# Antibody Fv variants against a bacterial PIN domain-containing protein

The target is a PIN domain-containing protein from bacteria.

Target sequence: MGQIVALLDACVLYSAPLRDLFVQLAVDGVYQAKWTNQIHDEWIDSILKVRSDINRESLEYVRDLMNRHVADSMVEDYQSLIQNLILPDPKDRHILAAAIQVNARIITFNLVDFPTKILDCSNSLFHQ

Starting Fv, numbered sequentially along each chain: VH: EVQLVESGGGLVKPGGSLKLSCAASGFDFSKYYMSWVRQTPEKRLEWVAMISDDGSSKYYPDSVKGRFTISRDNAKNTLYLQMSSLRSEDTAMYYCARPTLLSNALYWGQGTLVTVSS VL: DIQMTQSPASQSASLGESVTITCLASQTIDYYLAWYQQKPGKSPQLLIYAASTLEDGVPSRFSGSGSGTKFSFKISSLQAEDFVSYYCQQGEYGRITFGGGTKLEIK

Structure prediction before any mutation:
């Protein structure tokens, strides 16, 4: 009877179609979606870095909708775990710490073939 | 399948009031924002109201603010629009609509006609 | 509110041709742009959301593009059922406005 608990990495949420899909699946009860404020900041900052014509307020509105629509999505109290983690890329430690905090699988992928951008997302060490 | 069925339209005199209903099925109504959109006889589309999933937030354009009230009853899977102080320019087909969760793209109902005759 | 200027208001074309419809926004909107098809006597139907993403079941001859303030909607290889009306829509900050519509007529 296990419903999957999954932490969504910023590279997944960066894509508007994937963001819409995963949020819809979570609202429909297919899985339990998890994320953090740092994950939100990362996908928002990444978009703004490429698209200077987009207002930050527009993306923050989307973040607020995600948090409102997906119950119990926000992971808290994981920061103390970060300093005990050793990973090849220190930038991934917060993602792993959050996943450990809520015993979640990490949804991430390495996207190479977008028209104008290559997303460099690490695969989860615990997700085959 | 999402289904939205509006009712309550009809002929009303200027200054009058009318309450529209929208019966929703095929999705968990209580988890979605809902909206009303109208189409004028000139085929122009105008958004008229939005309500949050729990009903705590309501949004209106200036053209109807103070005259229209959106509400919902999540136990009955029903959306409402209370219209008052109606004007001839409020004549339109009124659609119940469900926004997508993040992008405010809309899935539309069948519509109910409101005619305000002067 | 953000004003959407849709052009042309009407367009004639032949079967098999391609047409492009344009929407201009009064200020930057990138993400919250949708396109709808409306057949006579029916409610609008969602074709494209998030500027370029096709709704499930929509034929690939429909496409959307654009960013910032200028957005385009293209129908390639027009079919008989495509000669109906089309609308753009923005939803920035939960406030929705629509373009004026384009009626596509068979030549």
């Amino acid at each position: 009877m296990g419903q999957i608990v999954a932490l969504l990495d910023a590279c997944v949420l960066y894509s508007a179609p994937l963001r819409d899909l995963f949020v819809q699946l979570a609202v429909d009860g297919v899985y339990q979606a998890k994320w953090t404020n740092q994950i939100h900041d990362e996908w928002i900052d990444s978009i703004l870095k490429v698209r200077s014509d987009i207002n930050r307020e527009s993306l923050e509105y989307v973040r607020d909708l995600m948090n409102r629509h997906v119950a119990d999505s926000m992971v808290e109290d994981y920061q103390s775990l970060i300093q005990n983690l050793i990973l090849p890329d220190p930038k991934d430690r917060h993602i792993l710490a959050a996943a450990i905090q809520v015993n979640a699988r990490i949804i991430t992928f390495n996207l190479v073939d977008f028209p104008t951008k290559i997303l460099d997302c690490s695969n989860s060490l615990f997700h085959q | 399948e999402v289904q939205l069925v509006e009712s309550g339209g009809g002929l009303v005199k200027p200054g009058g009031s009318l309450k529209l209903s929208c019966a929703a099925s095929g999705f968990d109504f209580s988890k979605y924002y809902m909206s009303w959109v109208r189409q004028t006889p000139e085929k122009r589309l105008e958004w008229v109201a939005m309500i949050s999933d729990d009903g705590s937030s309501k949004y209106y354009p200036d053209s109807v603010k103070g005259r229209f009230t959106i509400s919902r009853d999540n136990a009955k899977n029903t959306l409402y629009l209370q219209m008052s102080s109606l004007r001839s320019e409020d004549t339109a087909m009124y659609y119940c609509a469900r926004p997508t969760l993040l992008s405010n793209a809309l899935y539309w109902g069948q519509g109910t006609l409101v005619t305000v005759s002067s | 509110d953000i004003q959407m200027t849709q052009s042309p208001a009407s367009q004639s074309a032949s079967l098999g041709e391609s047409v492009t419809i344009t929407c201009l926004a009064s200020q930057t909107i990138d993400y919250y742009l949708a396109w709808y098809q409306q057949k006579p006597g029916k409610s609008p139907q969602l074709l494209i959301y998030a500027a370029s993403t096709l709704e499930d079941g929509v034929p690939s001859r429909f496409s959307g593009s654009g960013s910032g303030t200028k957005f385009s909607f293209k129908i390639s290889s027009l079919q008989a059922e495509d000669f109906v009306s089309y609308y753009c829509q923005q939803g920035e900050y939960g406030r929705i406005t629509f373009g004026g519509g384009t009626k596509l007529e068979i030549k």

All structures here, and every gain, loss or tie in binding, are computed estimates rather than measurements.

## VL Y93S

VL Tyr93, in CDR-L3, lies against Glu57, Ser58 and Tyr61 on a target helix and hydrogen-bonds to Glu57. Serine is predicted to diminish binding sharply. The variant cannot be docked reliably, but losing the ring's broad contact is a plausible cause in this background.

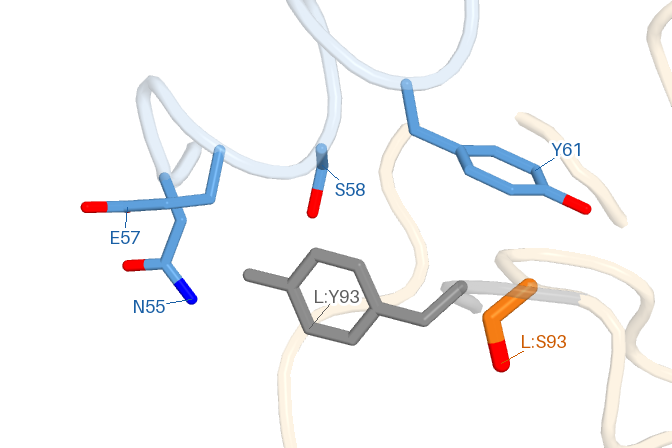
VL Y93S near target Asn55, Glu57, Ser58 and Tyr61, with the old side chain gray, the new one orange and target residues blue. Here and below, any dashes link polar atoms that lie close in one sampled model; the text follows the consensus of the predictions, so the two can differ.

## VH S103R

VH Ser103, in CDR-H3, only grazes target Asp20. With arginine there, the variant ranks worse than the starting design. Its placement is uncertain, so there is no evidence for the salt bridge one might expect. The long side chain may simply lack room.

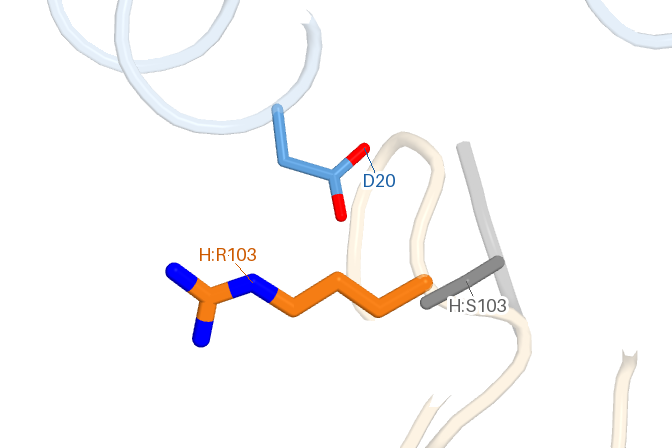
VH S103R beside target Asp20.

## VH Y32F + VL Y32F

In CDR-H1, VH Tyr32 hydrogen-bonds to target Gln24. In CDR-L1, VL Tyr32 bonds to the target's Ser58 backbone and rests on Tyr61 and Val62. Removing both hydroxyls is predicted to weaken binding greatly. No dependable model emerges. Lost hydrogen bonds are the natural suspects, though the two mutations cannot be separated.

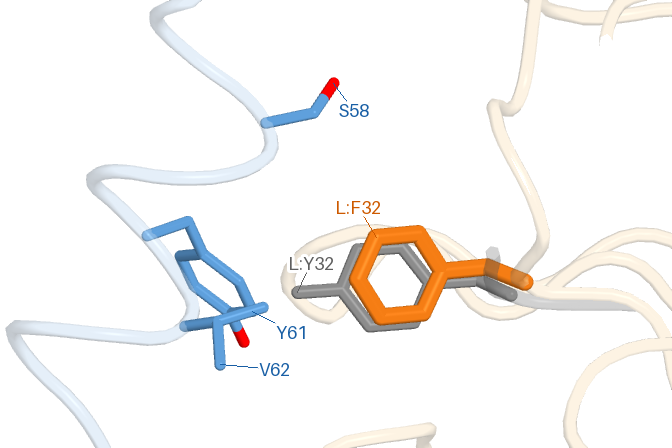
VL Y32F, overlaid on the earlier design's pose, with target Ser58, Tyr61 and Val62.

## VH L101I + VL Y93W

VH Leu101, in CDR-H3, nestles among target Val23, Gln24, Val27 and His69, and its backbone hydrogen-bonds to His69. Its mutation comes with a larger ring at VL Tyr93, which covers target Glu57, Ser58 and Tyr61. The pair is predicted to bind worse. The binding mode is unresolved, and either altered shape could be responsible.

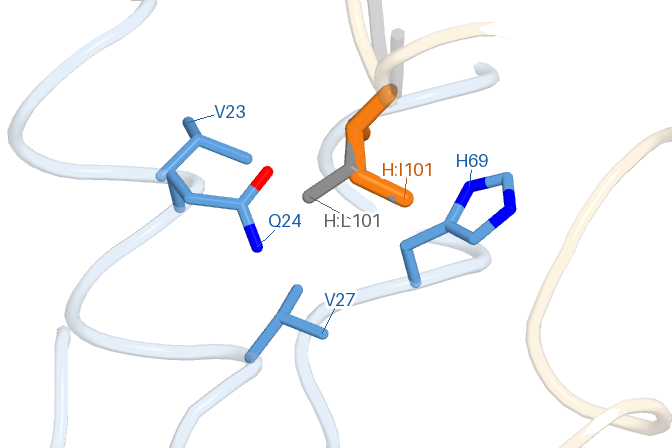
VH L101I among target Val23, Gln24, Val27 and His69.

## VH S57L

VH Ser57, in CDR-H2, has no consistent contact with the target. Leucine is predicted to boost binding substantially, and this variant becomes the incumbent. The new side chain just brushes target Arg68. It may shelter the arginine's aliphatic stem or steady the CDR, but so light a contact hardly explains so large a gain.

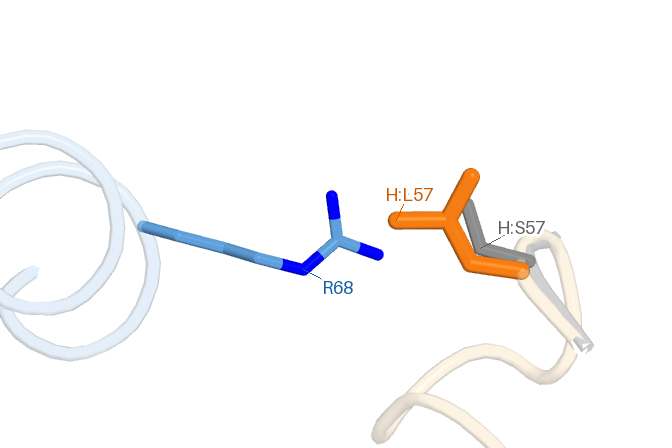
VH S57L next to target Arg68.

## VL E92D + VL Y93S

In the incumbent, VL Glu92 and VL Tyr93 both hydrogen-bond to target Ser58, and the tyrosine also leans on Glu57 and Ser58. Shortening both is predicted to improve binding, and the mutations are carried forward with VH S57L.

VL Asp92 keeps the Ser58 bond, while VL Ser93 only skims the helix. Nearby, VL Tyr32 gains a hydrogen bond to target Arg19, and VL Asp30 leaves target Ile54. Y93S alone fared badly in the starting design, so its effect seems to depend on context, perhaps the shorter neighbor or VH Leu57.

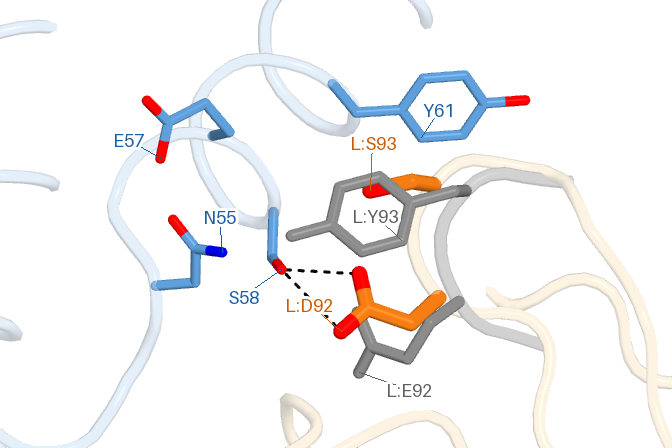
VL E92D + VL Y93S with target Asn55, Glu57, Ser58 and Tyr61.

## VH L102I

VH Leu102 reaches from CDR-H3 to target Arg19, Asp20, Val23, Leu65 and Met66, all helical residues. Its isomer ranks worse than the incumbent. Isoleucine keeps most of these partners but trades Arg19 for Val62, while VL Asp30 gains a salt bridge to target Arg19. Branching nearer the backbone probably fits this largely hydrophobic site less well.

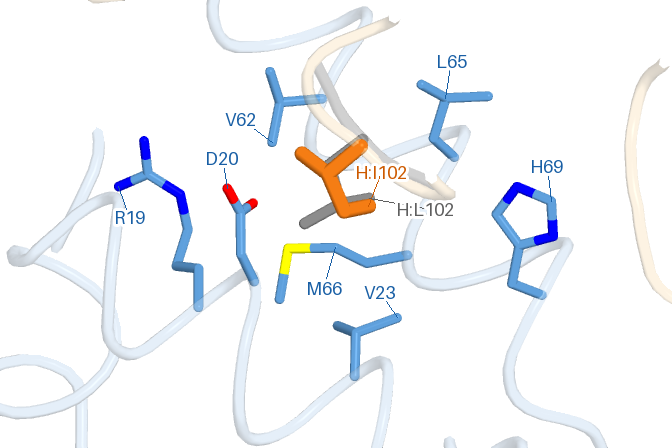
VH L102I amid target Arg19, Asp20, Val23, Val62, Leu65, Met66 and His69.

## VL G94P

VL Gly94, in CDR-L3, makes only glancing contact with target Tyr61. Proline is predicted to impair binding severely.

The proline does sit against Tyr61, and CDR-L1 picks up contacts with the target loop at Arg51, Asp53 and Ile54. However, VL Tyr31 no longer rests on target Ala16, nor VH Lys31 on target Val27. Changes so far apart suggest that the rigid residue shifts the whole Fv.

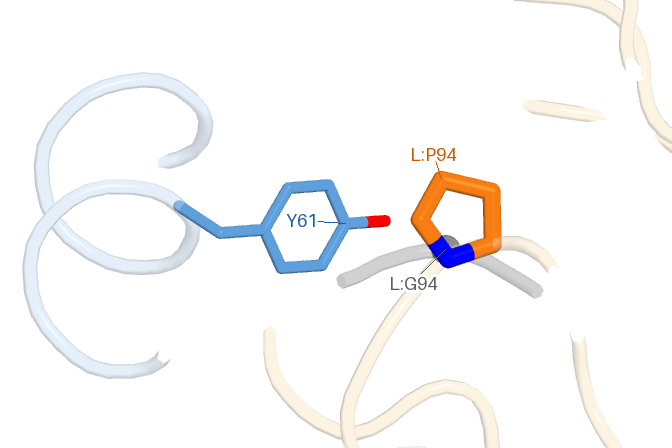
VL G94P beside target Tyr61.

## VH D54T + VL D92N

VH Asp54, in CDR-H2, forms a salt bridge with target Arg68, and VL Asp92 hydrogen-bonds to target Ser58. With both charges removed, the variant is predicted to bind much worse. Its pose is too uncertain to read. Threonine cannot form the salt bridge, which is a likely cost, but the asparagine may contribute too.

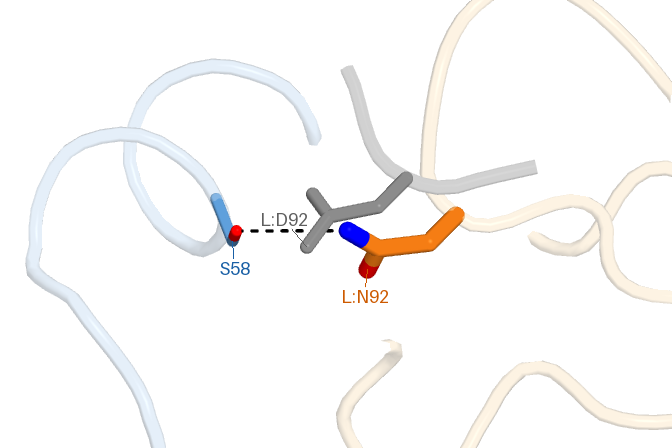
VL D92N near target Ser58.

## VH Y32F + VH S52A

VH Tyr32 hydrogen-bonds to target Gln24, and in the incumbent VH Ser52 of CDR-H2 bonds to target Arg68. Deleting these hydroxyls ranks far worse.

VH Phe32 has no lasting contact, VH Ala52 scarcely reaches Arg68, and VH Lys31 loses its bond to the target's Val27 backbone. Both variants containing VH Y32F fare badly, which hints that the Gln24 bond matters, although neither isolates it.

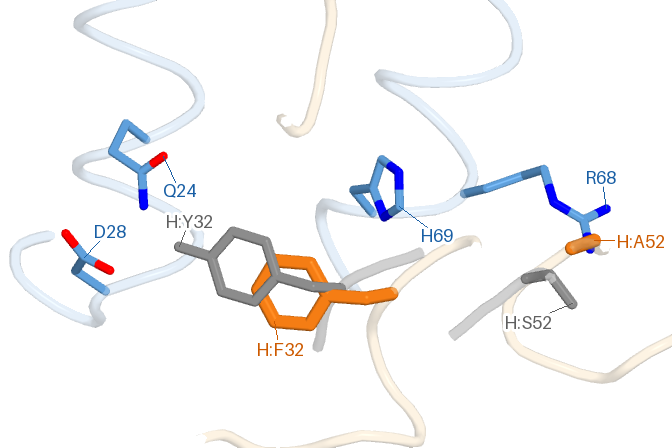
VH Y32F + VH S52A with target Gln24, Asp28, Arg68 and His69.

## VH L101W

VH Leu101 still occupies the site formed by target Val23, Gln24, Val27 and His69. Tryptophan, introduced alone, is predicted to weaken binding greatly. The complex cannot be modelled with confidence, but the indole is probably too bulky for a space that suits leucine.

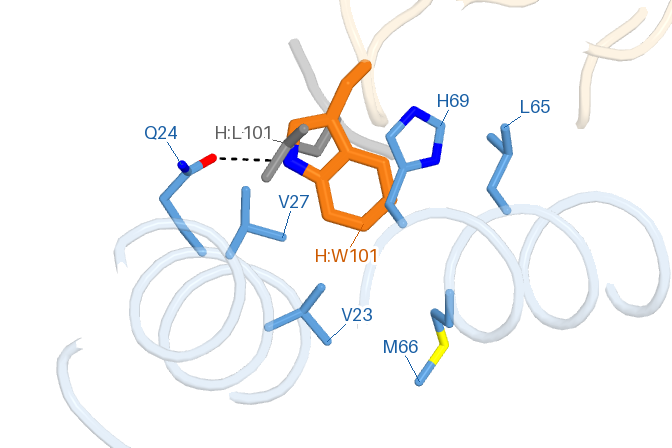
VH L101W with target Val23, Gln24, Val27, Leu65, Met66 and His69.

## VH L101F + VL S93Y

Here phenylalanine replaces VH Leu101 at that same site, and tyrosine returns in place of VL Ser93, which lightly touches target Glu57, Ser58 and Tyr61. The combination is predicted to diminish binding steeply.

VH Phe101 keeps the leucine's side-chain partners but lacks the backbone bond to His69. VL Tyr93 lies on Glu57 and Ser58 and hydrogen-bonds to target Asn55. Meanwhile, the bonds from VH Ser52 to target Arg68 and from VL Asp92 to target Ser58 disappear. Either ring might be displacing its surroundings.

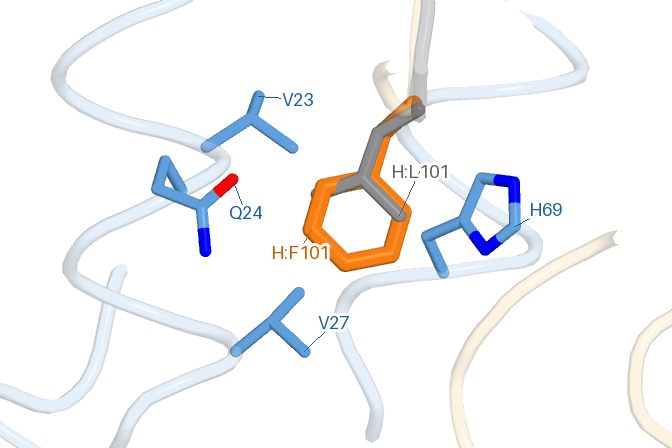
VH L101F among target Val23, Gln24, Val27 and His69.

## VH D53N + VH N104S

VH Asp53, in CDR-H2, is salt-bridged to target Arg68, while VH Asn104, in CDR-H3, just skirts target Tyr61. Mutating both is predicted to strengthen binding, making this variant the incumbent.

VH Asn53 hydrogen-bonds to the Arg68 backbone, and VH Ser104 makes no persistent contact. VH Leu57 now settles against Arg68 as VH Tyr33 stops packing there, and VH Leu101 loses its backbone bond to target His69. With VH Asp54 still pairing with the arginine, the neighboring charge may be dispensable, though neither mutation can take the credit alone.

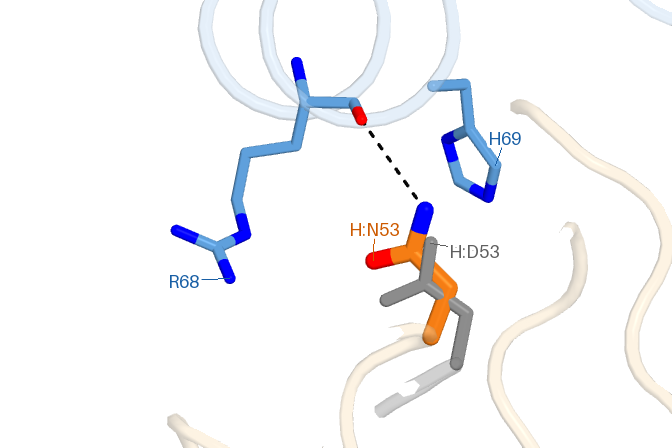
VH D53N near target Arg68 and His69.

## VH Y32W + VL Y31S

VH Tyr32 retains its bond to target Gln24. VL Tyr31, in CDR-L1, rests on target Ala16 and hydrogen-bonds to Asp20. The double mutant ranks far worse than the incumbent.

VH Trp32 merely brushes target His69, and VL Ser31 has no stable contact. VH Tyr33 returns to lie against target Arg68, but that apparently cannot offset the loss of both tyrosines' interactions.

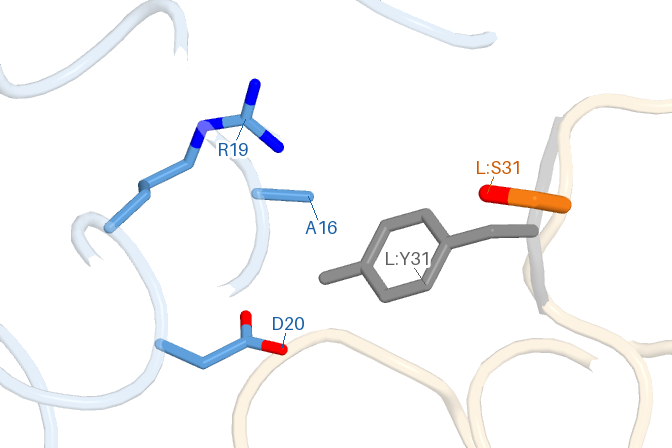
VL Y31S with target Ala16, Arg19 and Asp20.

## The final design and what the target favors

The best design carries VH D53N + S57L + N104S and VL E92D + Y93S. It ranks far better than the start, and its interface is predicted with confidence.

Final sequences: VH: EVQLVESGGGLVKPGGSLKLSCAASGFDFSKYYMSWVRQTPEKRLEWVAMISNDGSLKYYPDSVKGRFTISRDNAKNTLYLQMSSLRSEDTAMYYCARPTLLSSALYWGQGTLVTVSS VL: DIQMTQSPASQSASLGESVTITCLASQTIDYYLAWYQQKPGKSPQLLIYAASTLEDGVPSRFSGSGSGTKFSFKISSLQAEDFVSYYCQQGDSGRITFGGGTKLEIK

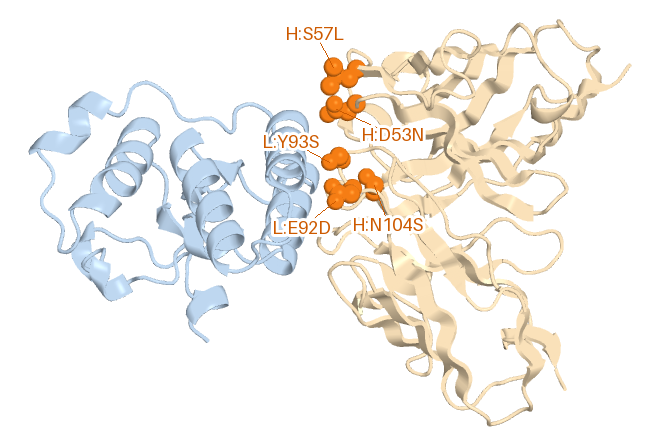
The final complex, with the target pale blue, the Fv pale orange and side chains that differ from the start as orange spheres.

The predictions favor leucines at VH 101 and 102, covering the helical surface around target Val23, Val27, Leu65 and Met66. Shape appears to matter, since tryptophan at 101 and isoleucine at 102 each rank worse on their own.

Target Arg68 is best served by a polar cluster of VH Tyr33, Ser52, Asn53, Asp54 and Ser56, with VH Leu57 alongside. That leucine is the one mutation shown to help by itself.

Around this core, the models favor tyrosines at VH 32 for target Gln24, VL 31 for Ala16 and Asp20, and VL 32 for Val62, although these were only mutated in pairs. Near target Ser58, they prefer a short acid at VL 92 together with serine at VL 93 and glycine at VL 94.

The predictions argue against aromatic bulk at VH 101, arginine at VH 103, proline at VL 94, and trimming VL Tyr93 on its own in the starting design.